Q: What surface of the target does the binder cover?

A: The target is an OmpA family protein from Cyanophyceae, and the binder, a nanobody, lies across one of its helices, the neighbouring loops and a short stretch of strand. All structures and binding outcomes here are computed, not measured.

Q: The target sequence is: MTDLKAQETSTGILINLPENILFDFDKSNIRPSAKPTLQKLSLLLKNYAKAPVTINGNTDSNGSDAYNRVLSQKRAEAVKNYLVQNFSTNGSQMTAKGWGEKQPIAPNAKSNGADNPAGRQKNRRVEVIISRKS

The starting nanobody, numbered sequentially rather than by an antibody scheme, is: DVQLVESGGGSVQAGGSLRLSCAASGRTDGIDVAAWFRQAPGKEREFVVAINLSDGFASYADSVKGRFTISVDNAKDTVYLQMNSLKPEDTAVYYCAAEGLRGNRIDYTQYWGLGTQVTVSS

In silico complex, binder last:
């Protein structure tokens, strides 16, 4: 189980939730084992109760753009709904958005064209952004 | 093989509505996802909406959310795009796409229609 890692950015606070913590492969239901991580997230969000929060679903490049946009949207909404239903987090402060494969943070393939499983794993994630108000 | 034929395009004033249809024929039993894309002149083709045919869950581009609605008629193998509150920025050729997954998301087959023109005048 991975501790919550919050990172200060120019746009606010970024929390990266890897796929393997939250979901089984190709699934959008939240794993029971993700509950402690999402509980920590809910506590963090209570400290920023008036800040807009964006929940961004992301995939690797495997699969089609259309399929991955649907999967990532489902995953982002699953995280939002879980927070609301299990921890009474304010649903109106959160917006769920699926980006499919269009927001990579690591190369899906190595420079020689070979597959890059480590990069693909980094790309399979849900990012939670607490906006820097003002 | 799957063939996709779009219809319902045309010209409309800003604020108006159009309904696009995408009729599928051929071996449609293997199609898992349907989508609409659009391409304005001189621009790259952009995502509009996709729907998972097994559960009806849809994901929309931000630029169309709240104005466009995708729906499916399984009996007719037809996907619809209801476009309301149209803006001049929605002017484009709209393409229907359909995709079949061969057991996993790595190996898929994608089919495209020839497109239908939508023109929104101010």
């Amino acid at each position: 189980m991975t501790d919550l890692k919050a990172q200060e950015t120019s746009t606010g606070i970024l929390i990266n939730l890897p796929e393997n913590i939250l979901f089984d492969f190709d699934k959008s239901n939240i794993r029971p084992s993700a509950k402690p991580t999402l509980q920590k997230l809910s506590l963090l969000l209570k400290n920023y109760a008036k800040a807009p929060v964006t929940i961004n679903g992301n995939t690797d490049s495997n699969g089609s753009d259309a399929y991955n946009r649907v999967l990532s949207q489902k995953r982002a909404e699953a995280v939002k709904n879980y927070l609301v239903q299990n921890f009474s987090t304010n649903g109106s402060q959160m917006t769920a958005k699926g980006w499919g494969e269009k927001q990579p943070i690591a190369p899906n393939a190595k420079s020689n064209g070979a597959d890059n499983p480590a990069g693909r794993q980094k790309n399979r994630r849900v990012e939670v952004i607490i906006s820097r108000k003002s | 093989d799957v063939q996709l034929v779009e219809s319902g395009g045309g010209s409309v004033q800003a604020g108006g509505s159009l309904r696009l249809s995408c009729a599928a024929s051929g071996r449609t039993d293997g199609i898992d996802v349907a989508a609409w894309f659009r391409q304005a002149p001189g621009k790259e083709r952009e995502f509009v909406v996709a729907i998972n045919l097994s559960d009806g869950f849809a994901s929309y581009a931000d630029s169309v959310k709240g104005r466009f609605t995708i729906s499916v008629d399984n009996a007719k193998d037809t996907v619809y795009l209801q476009m309301n509150s149209l803006k001049p920025e929605d002017t484009a050729v709209y393409y229907c796409a359909a995709e079949g997954l061969r057991g996993n998301r790595i190996d898929y087959t994608q089919y495209w229609g020839l497109g239908t023109q939508v023109t929104v005048s101010s």

The first round is A35F. Binder Ala35, in CDR1, only grazes target Ala66. Is this variant worse at binding than the starting design?

A: Yes, it is predicted to be far worse. No reliable pose emerges, but a plausible inference is that a phenyl ring needs more room than the helix leaves here.

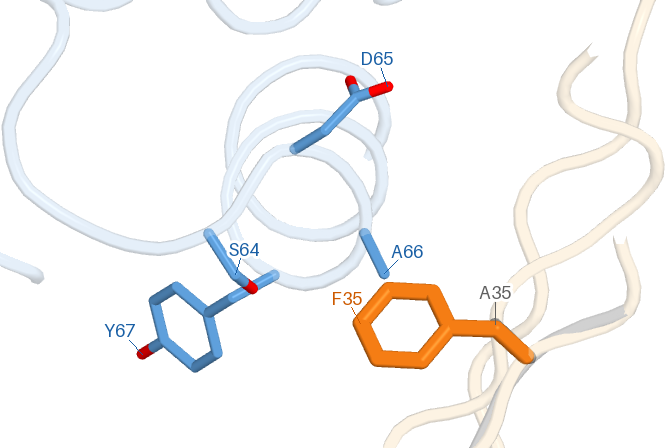
A35F, laid onto the earlier design's pose, with the old side chain gray, the new one orange and target Ser64, Asp65, Ala66 and Tyr67 blue. Here and below, any dashes link polar atoms that lie close in one sampled model; a bond that most other predictions lack is treated as absent in the text.

Q: Binder Ser59, in CDR2, hydrogen-bonds to the backbone of target Arg69 and rests against Val70 and Gln73. Briefly: S59F and binding?

A: It greatly impairs predicted binding, and the nanobody's placement becomes uncertain. Phenylalanine has no hydroxyl, so losing the hydrogen bond may be the cost.

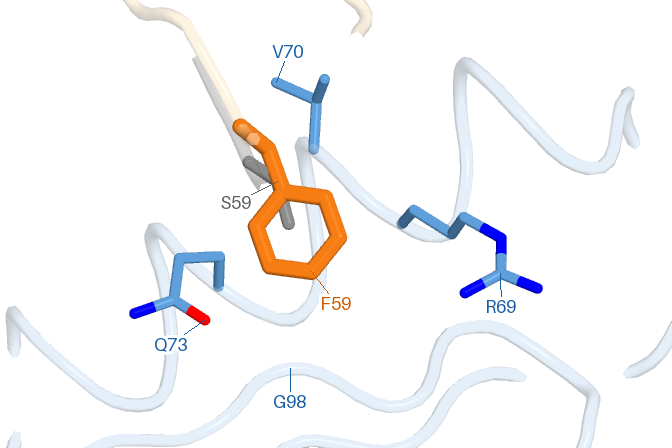
S59F beside target Arg69, Val70, Gln73 and Gly98.

Q: Binder Arg105, in CDR3, forms a salt bridge with target Asp26, leans on Tyr67 and shares a backbone hydrogen bond with Gly63. Is the R105N variant a poorer binder?

A: Yes, it is modelled as poorer, with no dependable pose. Asparagine is short and neutral, so it probably cannot replace the charge pairing with target Asp26.

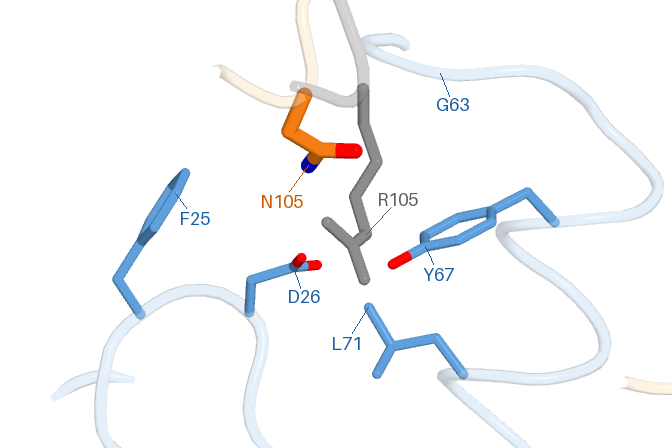
R105N with target Asp26, Gly63 and Tyr67.

Q: S59K returns to the binder serine that touches target Arg69, Val70 and Gln73. Is this variant worse at binding?

A: Yes, far worse in the predictions. Its contacts cannot be read with confidence, though lysine removes the hydroxyl and may bring a positive charge too near target Arg69.

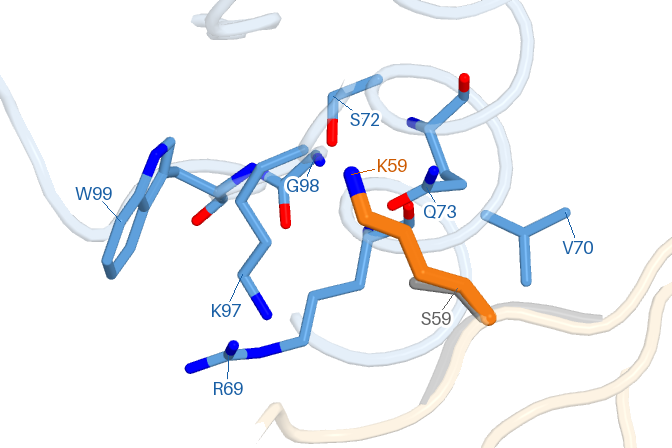
S59K, laid onto the earlier design's pose, near target Arg69, Val70, Gln73 and Lys97.

Q: Binder Phe57, in CDR2, lies against target Gln73, Lys74 and Glu77. What does F57D do to binding?

A: It is predicted to impair it severely, leaving no trustworthy pose. The ring probably covers the hydrocarbon stems of those long polar side chains, which a small aspartate cannot do, and target Glu77 may repel the new charge.

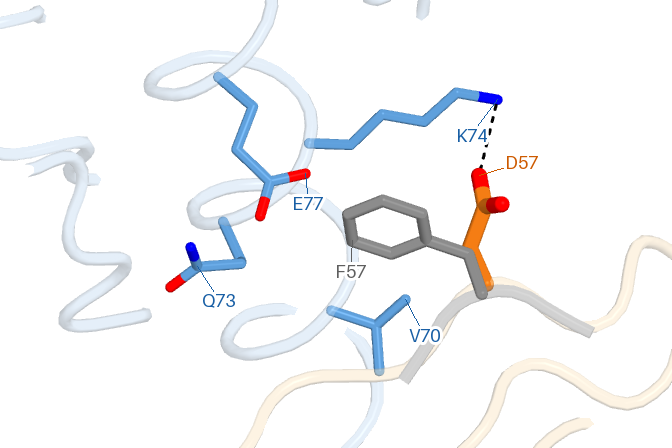
F57D beside target Gln73, Lys74 and Glu77.

Q: Binder Ile106, in CDR3, sits against target Asn62. Is the I106G variant a poorer binder than the starting design?

A: No, it is a better predicted binder and becomes the best design so far. Glycine only brushes target Asn62 and Gly63, so its own contacts do not explain the gain. Less bulk or a freer backbone may help CDR3 settle against the target loop.

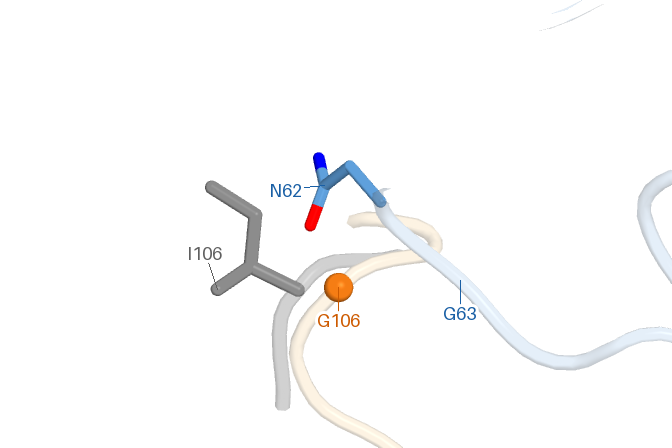
I106G with target Asn62 and Gly63.

Q: With I106G carried forward, binder Arg105 forms salt bridges with target Asp26 and Asp60, hydrogen-bonds to Asn68 and the Asn62 backbone, and lies against Tyr67. Is the R105V variant worse at binding?

A: Yes, it is computed to be far worse and finds no convincing pose. Valine presumably lacks the reach, charge and hydrogen-bond donors that this acidic patch favors.

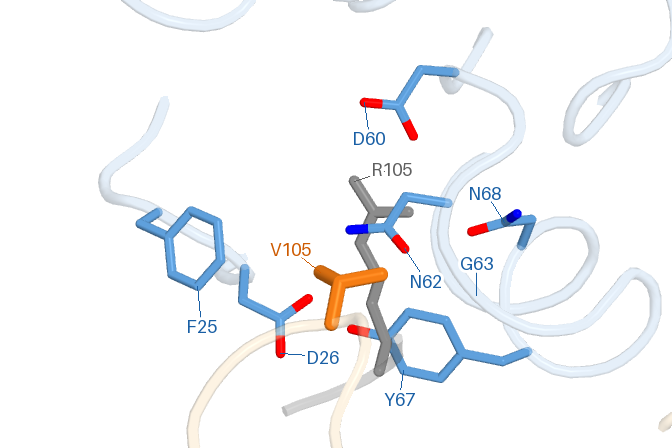
R105V among target Asp26, Asp60, Asn62, Tyr67 and Asn68.

Q: R105H replaces that same binder arginine, the partner of target Asp26 and Asp60. In brief, what happens to binding?

A: Predicted binding is impaired. Histidine keeps no lasting contact with the target, probably because it is shorter and mostly uncharged at neutral pH.

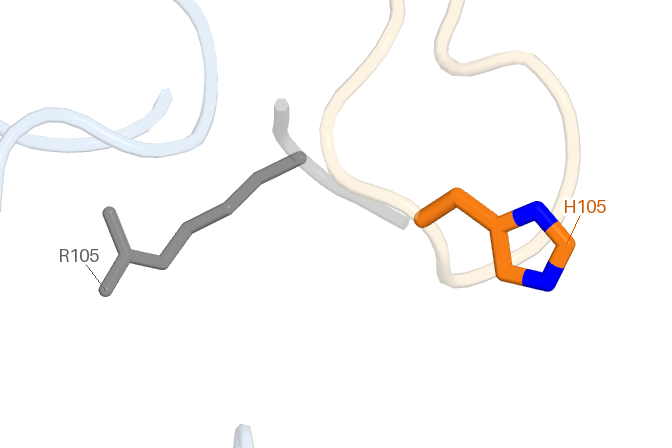
R105H, with the old binder laid onto the new pose and no target residue close enough to draw.

Q: Binder Val33, in CDR1, touches target Ala66 and Tyr67, while binder Asn104, in CDR3, has no consistent partner. Is the V33I/N104K variant a poorer binder?

A: No, it is predicted to be about equivalent, and neither substitution is kept. Isoleucine meets the same target residues and lysine finds no regular contact, which may be why little changes.

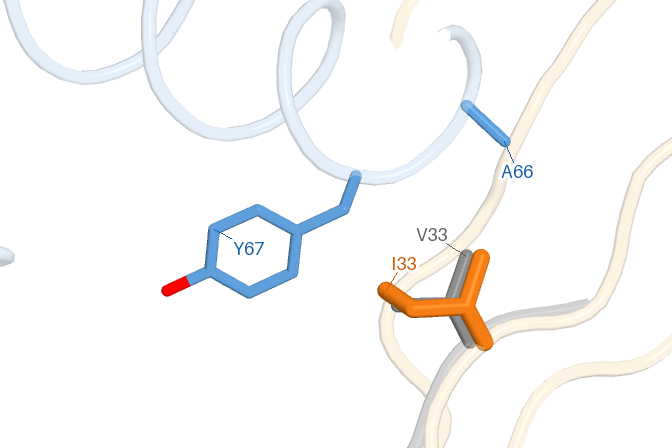
V33I beside target Ala66 and Tyr67.

Q: This round puts S59K into the design carrying I106G, where binder Ser59 still bonds to the backbone of target Arg69 and touches Val70 and Gln73. Is it worse at binding than the best design so far?

A: Yes, the prediction is again far worse, with no reliable pose. The change in CDR3 apparently does nothing to make lysine fit beside the helix.

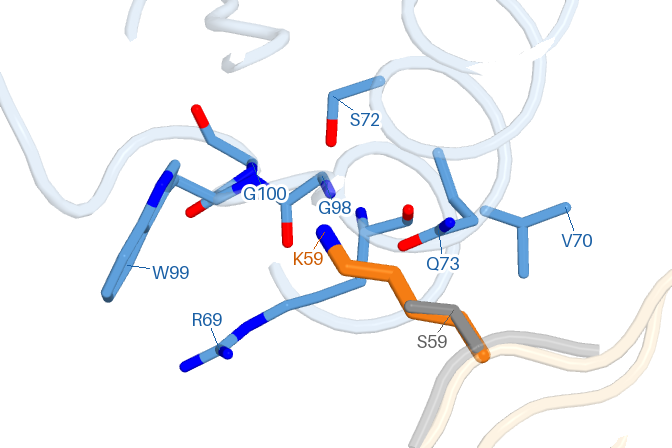
S59K, laid onto the earlier design's pose, near target Arg69, Val70, Gln73 and Trp99.

Q: Binder Asn52, in CDR2, makes only glancing contact with target Val70 and Lys74. Briefly: N52D and binding?

A: It improves predicted binding and is carried forward. Aspartate forms a salt bridge with target Lys74, which binder Asp55 also engages. The likely benefit is a complementary charge added with almost no change of shape.

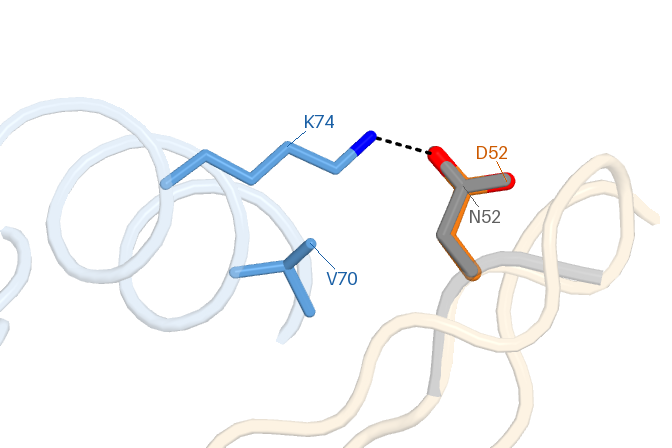
N52D with target Val70 and Lys74.

Q: S59Y replaces the binder serine that bonds to the backbone of target Arg69 and nestles against Val70 and Gln73. Is this variant a poorer binder?

A: No, it is modelled as roughly equivalent, so serine stays. Tyrosine touches the same target residues and hydrogen-bonds to the backbone of target Gly98. Elsewhere, binder Phe47 gains contact with target Ala66 as binder Val33 loses it, binder Asp62 stops resting on target Lys97, and binder Arg105 nears target Arg124. Tyrosine's hydroxyl may be what sets it apart from phenylalanine, although S59F is made in a different background.

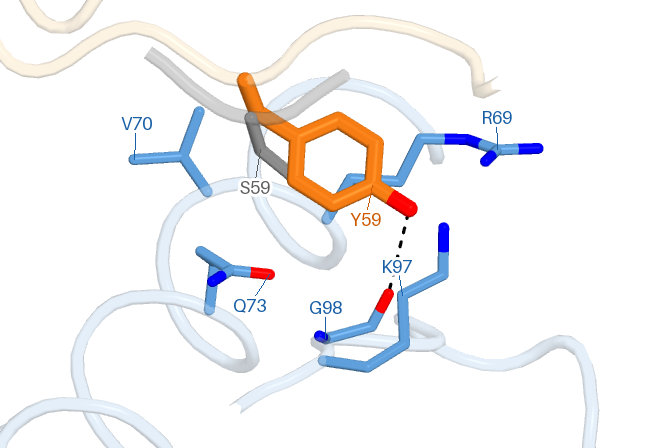
S59Y beside target Arg69, Val70, Gln73 and Gly98.

Q: Binder Val33 touches target Ala66 and Tyr67, and binder Leu101, in CDR3, meets that same tyrosine. Is the V33I/L101I variant worse at binding?

A: No, it is predicted to be better, and both substitutions are kept. The isoleucines retain those partners, while binder Arg105 comes close to the like-charged target Arg124. A snugger fit around target Tyr67 is plausible, but neither substitution is tested alone, so the credit belongs to the pair.

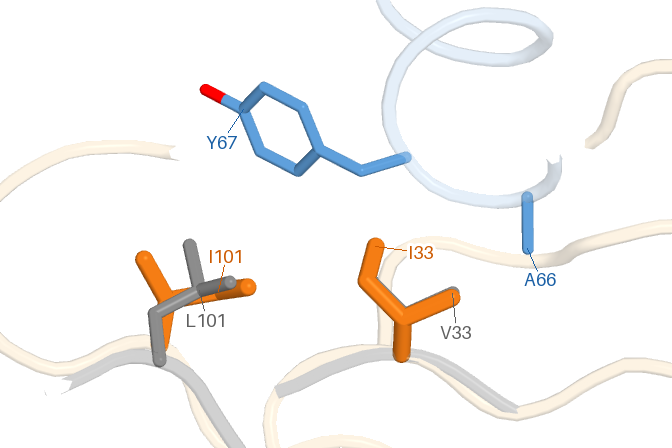
V33I/L101I with target Ala66 and Tyr67.

Q: Binder Arg105 pairs with target Asp26 and Asp60 near Arg124, and binder Gln110, in CDR3, skims target Ser64. What does R105K/Q110S do to binding?

A: It has essentially no predicted effect and is not kept. Lysine preserves the salt bridge to target Asp26 and the hydrogen bonds to Asn62 and Asn68, while serine has no stable contact. Losing the bridge to target Asp60 may be offset by escaping Arg124, though the paired substitution blurs that reading.

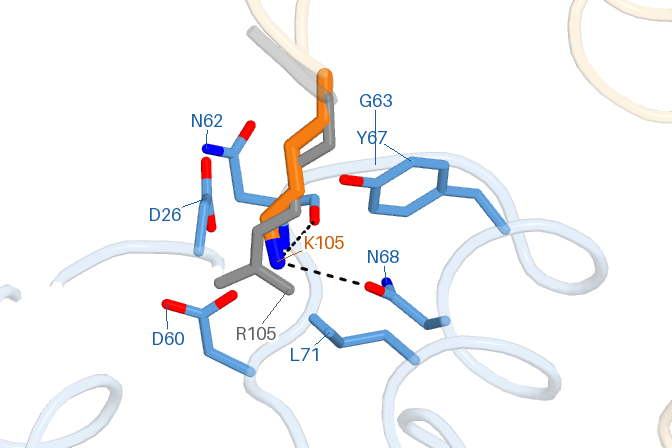
R105K among target Asp26, Asp60, Asn62, Tyr67 and Asn68.

Q: Binder Ile33 rests on target Ala66 and Tyr67, and binder Asn104 now just reaches target Asp26. Is the I33V/N104L variant a poorer binder?

A: Yes, it is expected to bind more poorly. Valine keeps target Ala66 but loses Tyr67, leucine picks up target Phe25, and binder Arg105 loses its hydrogen bond to target Asn68. Thinner packing, a disturbed CDR3 or both could be responsible.

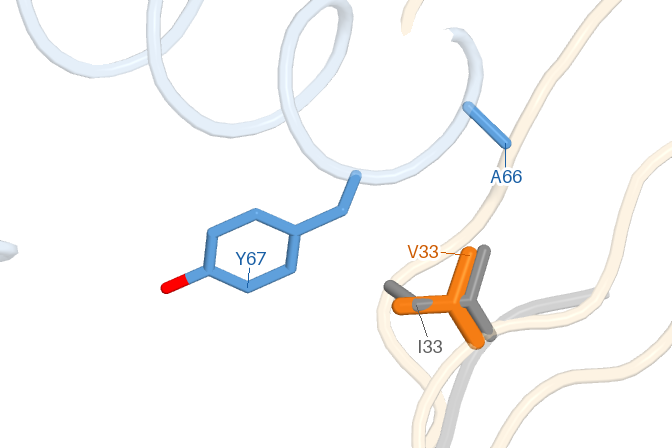
I33V beside target Ala66 and Tyr67.

Q: Binder Gly106 lightly touches target Asn62 and Gly63. Is the G106A variant worse at binding than the best design so far?

A: No, it is about equivalent in the predictions, so glycine stays. Alanine rests against target Asn62, binder Phe37 loses contact with target Asp65, and binder Arg105 is no longer close to target Arg124. The position seems to accommodate a methyl group more easily than isoleucine's bulk.

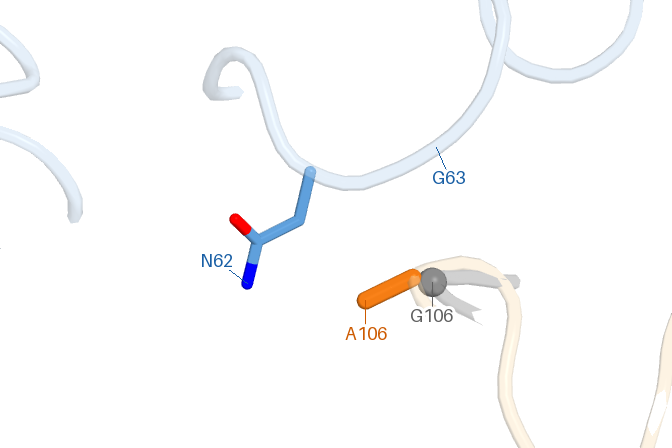
G106A with target Asn62 and Gly63.

Q: Which design comes out best overall?

A: It is the V33I/N52D/L101I/I106G variant, predicted to bind far better than the starting design, with moderate confidence in its modelled interface.

Its sequence is: DVQLVESGGGSVQAGGSLRLSCAASGRTDGIDIAAWFRQAPGKEREFVVAIDLSDGFASYADSVKGRFTISVDNAKDTVYLQMNSLKPEDTAVYYCAAEGIRGNRGDYTQYWGLGTQVTVSS

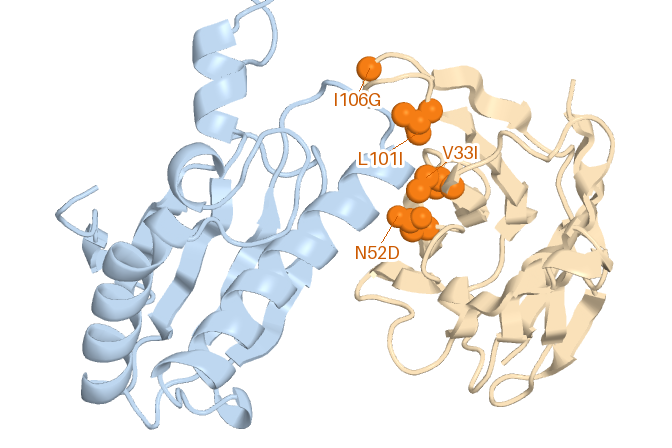
The whole final complex, with the target pale blue, the binder pale orange and the side chains that differ from the start as orange spheres.

Q: What does this target want from a binder?

A: The predictions favor a long, positive side chain at binder position 105, facing target Asp26 and Asp60. Arginine serves, and lysine appears tolerated. Beside it, position 106 does best small, as glycine or alanine.

Along the helix, they favor aspartate at binder position 52, joining binder Asp55 at target Lys74, and phenylalanine at 57. Position 59 suits serine or tyrosine, whose hydroxyls can reach the target backbone. Isoleucines at 33 and 101 are favored as a pair around target Ala66 and Tyr67. The binder's Phe37, Phe47, Ala50, Asp62, Glu99 and Tyr108 also contact the target, but their preferences are untested.

On the binder, the predictions argue against a bulky ring at 35, aspartate at 57, phenylalanine or lysine at 59, and shorter, uncharged side chains at 105.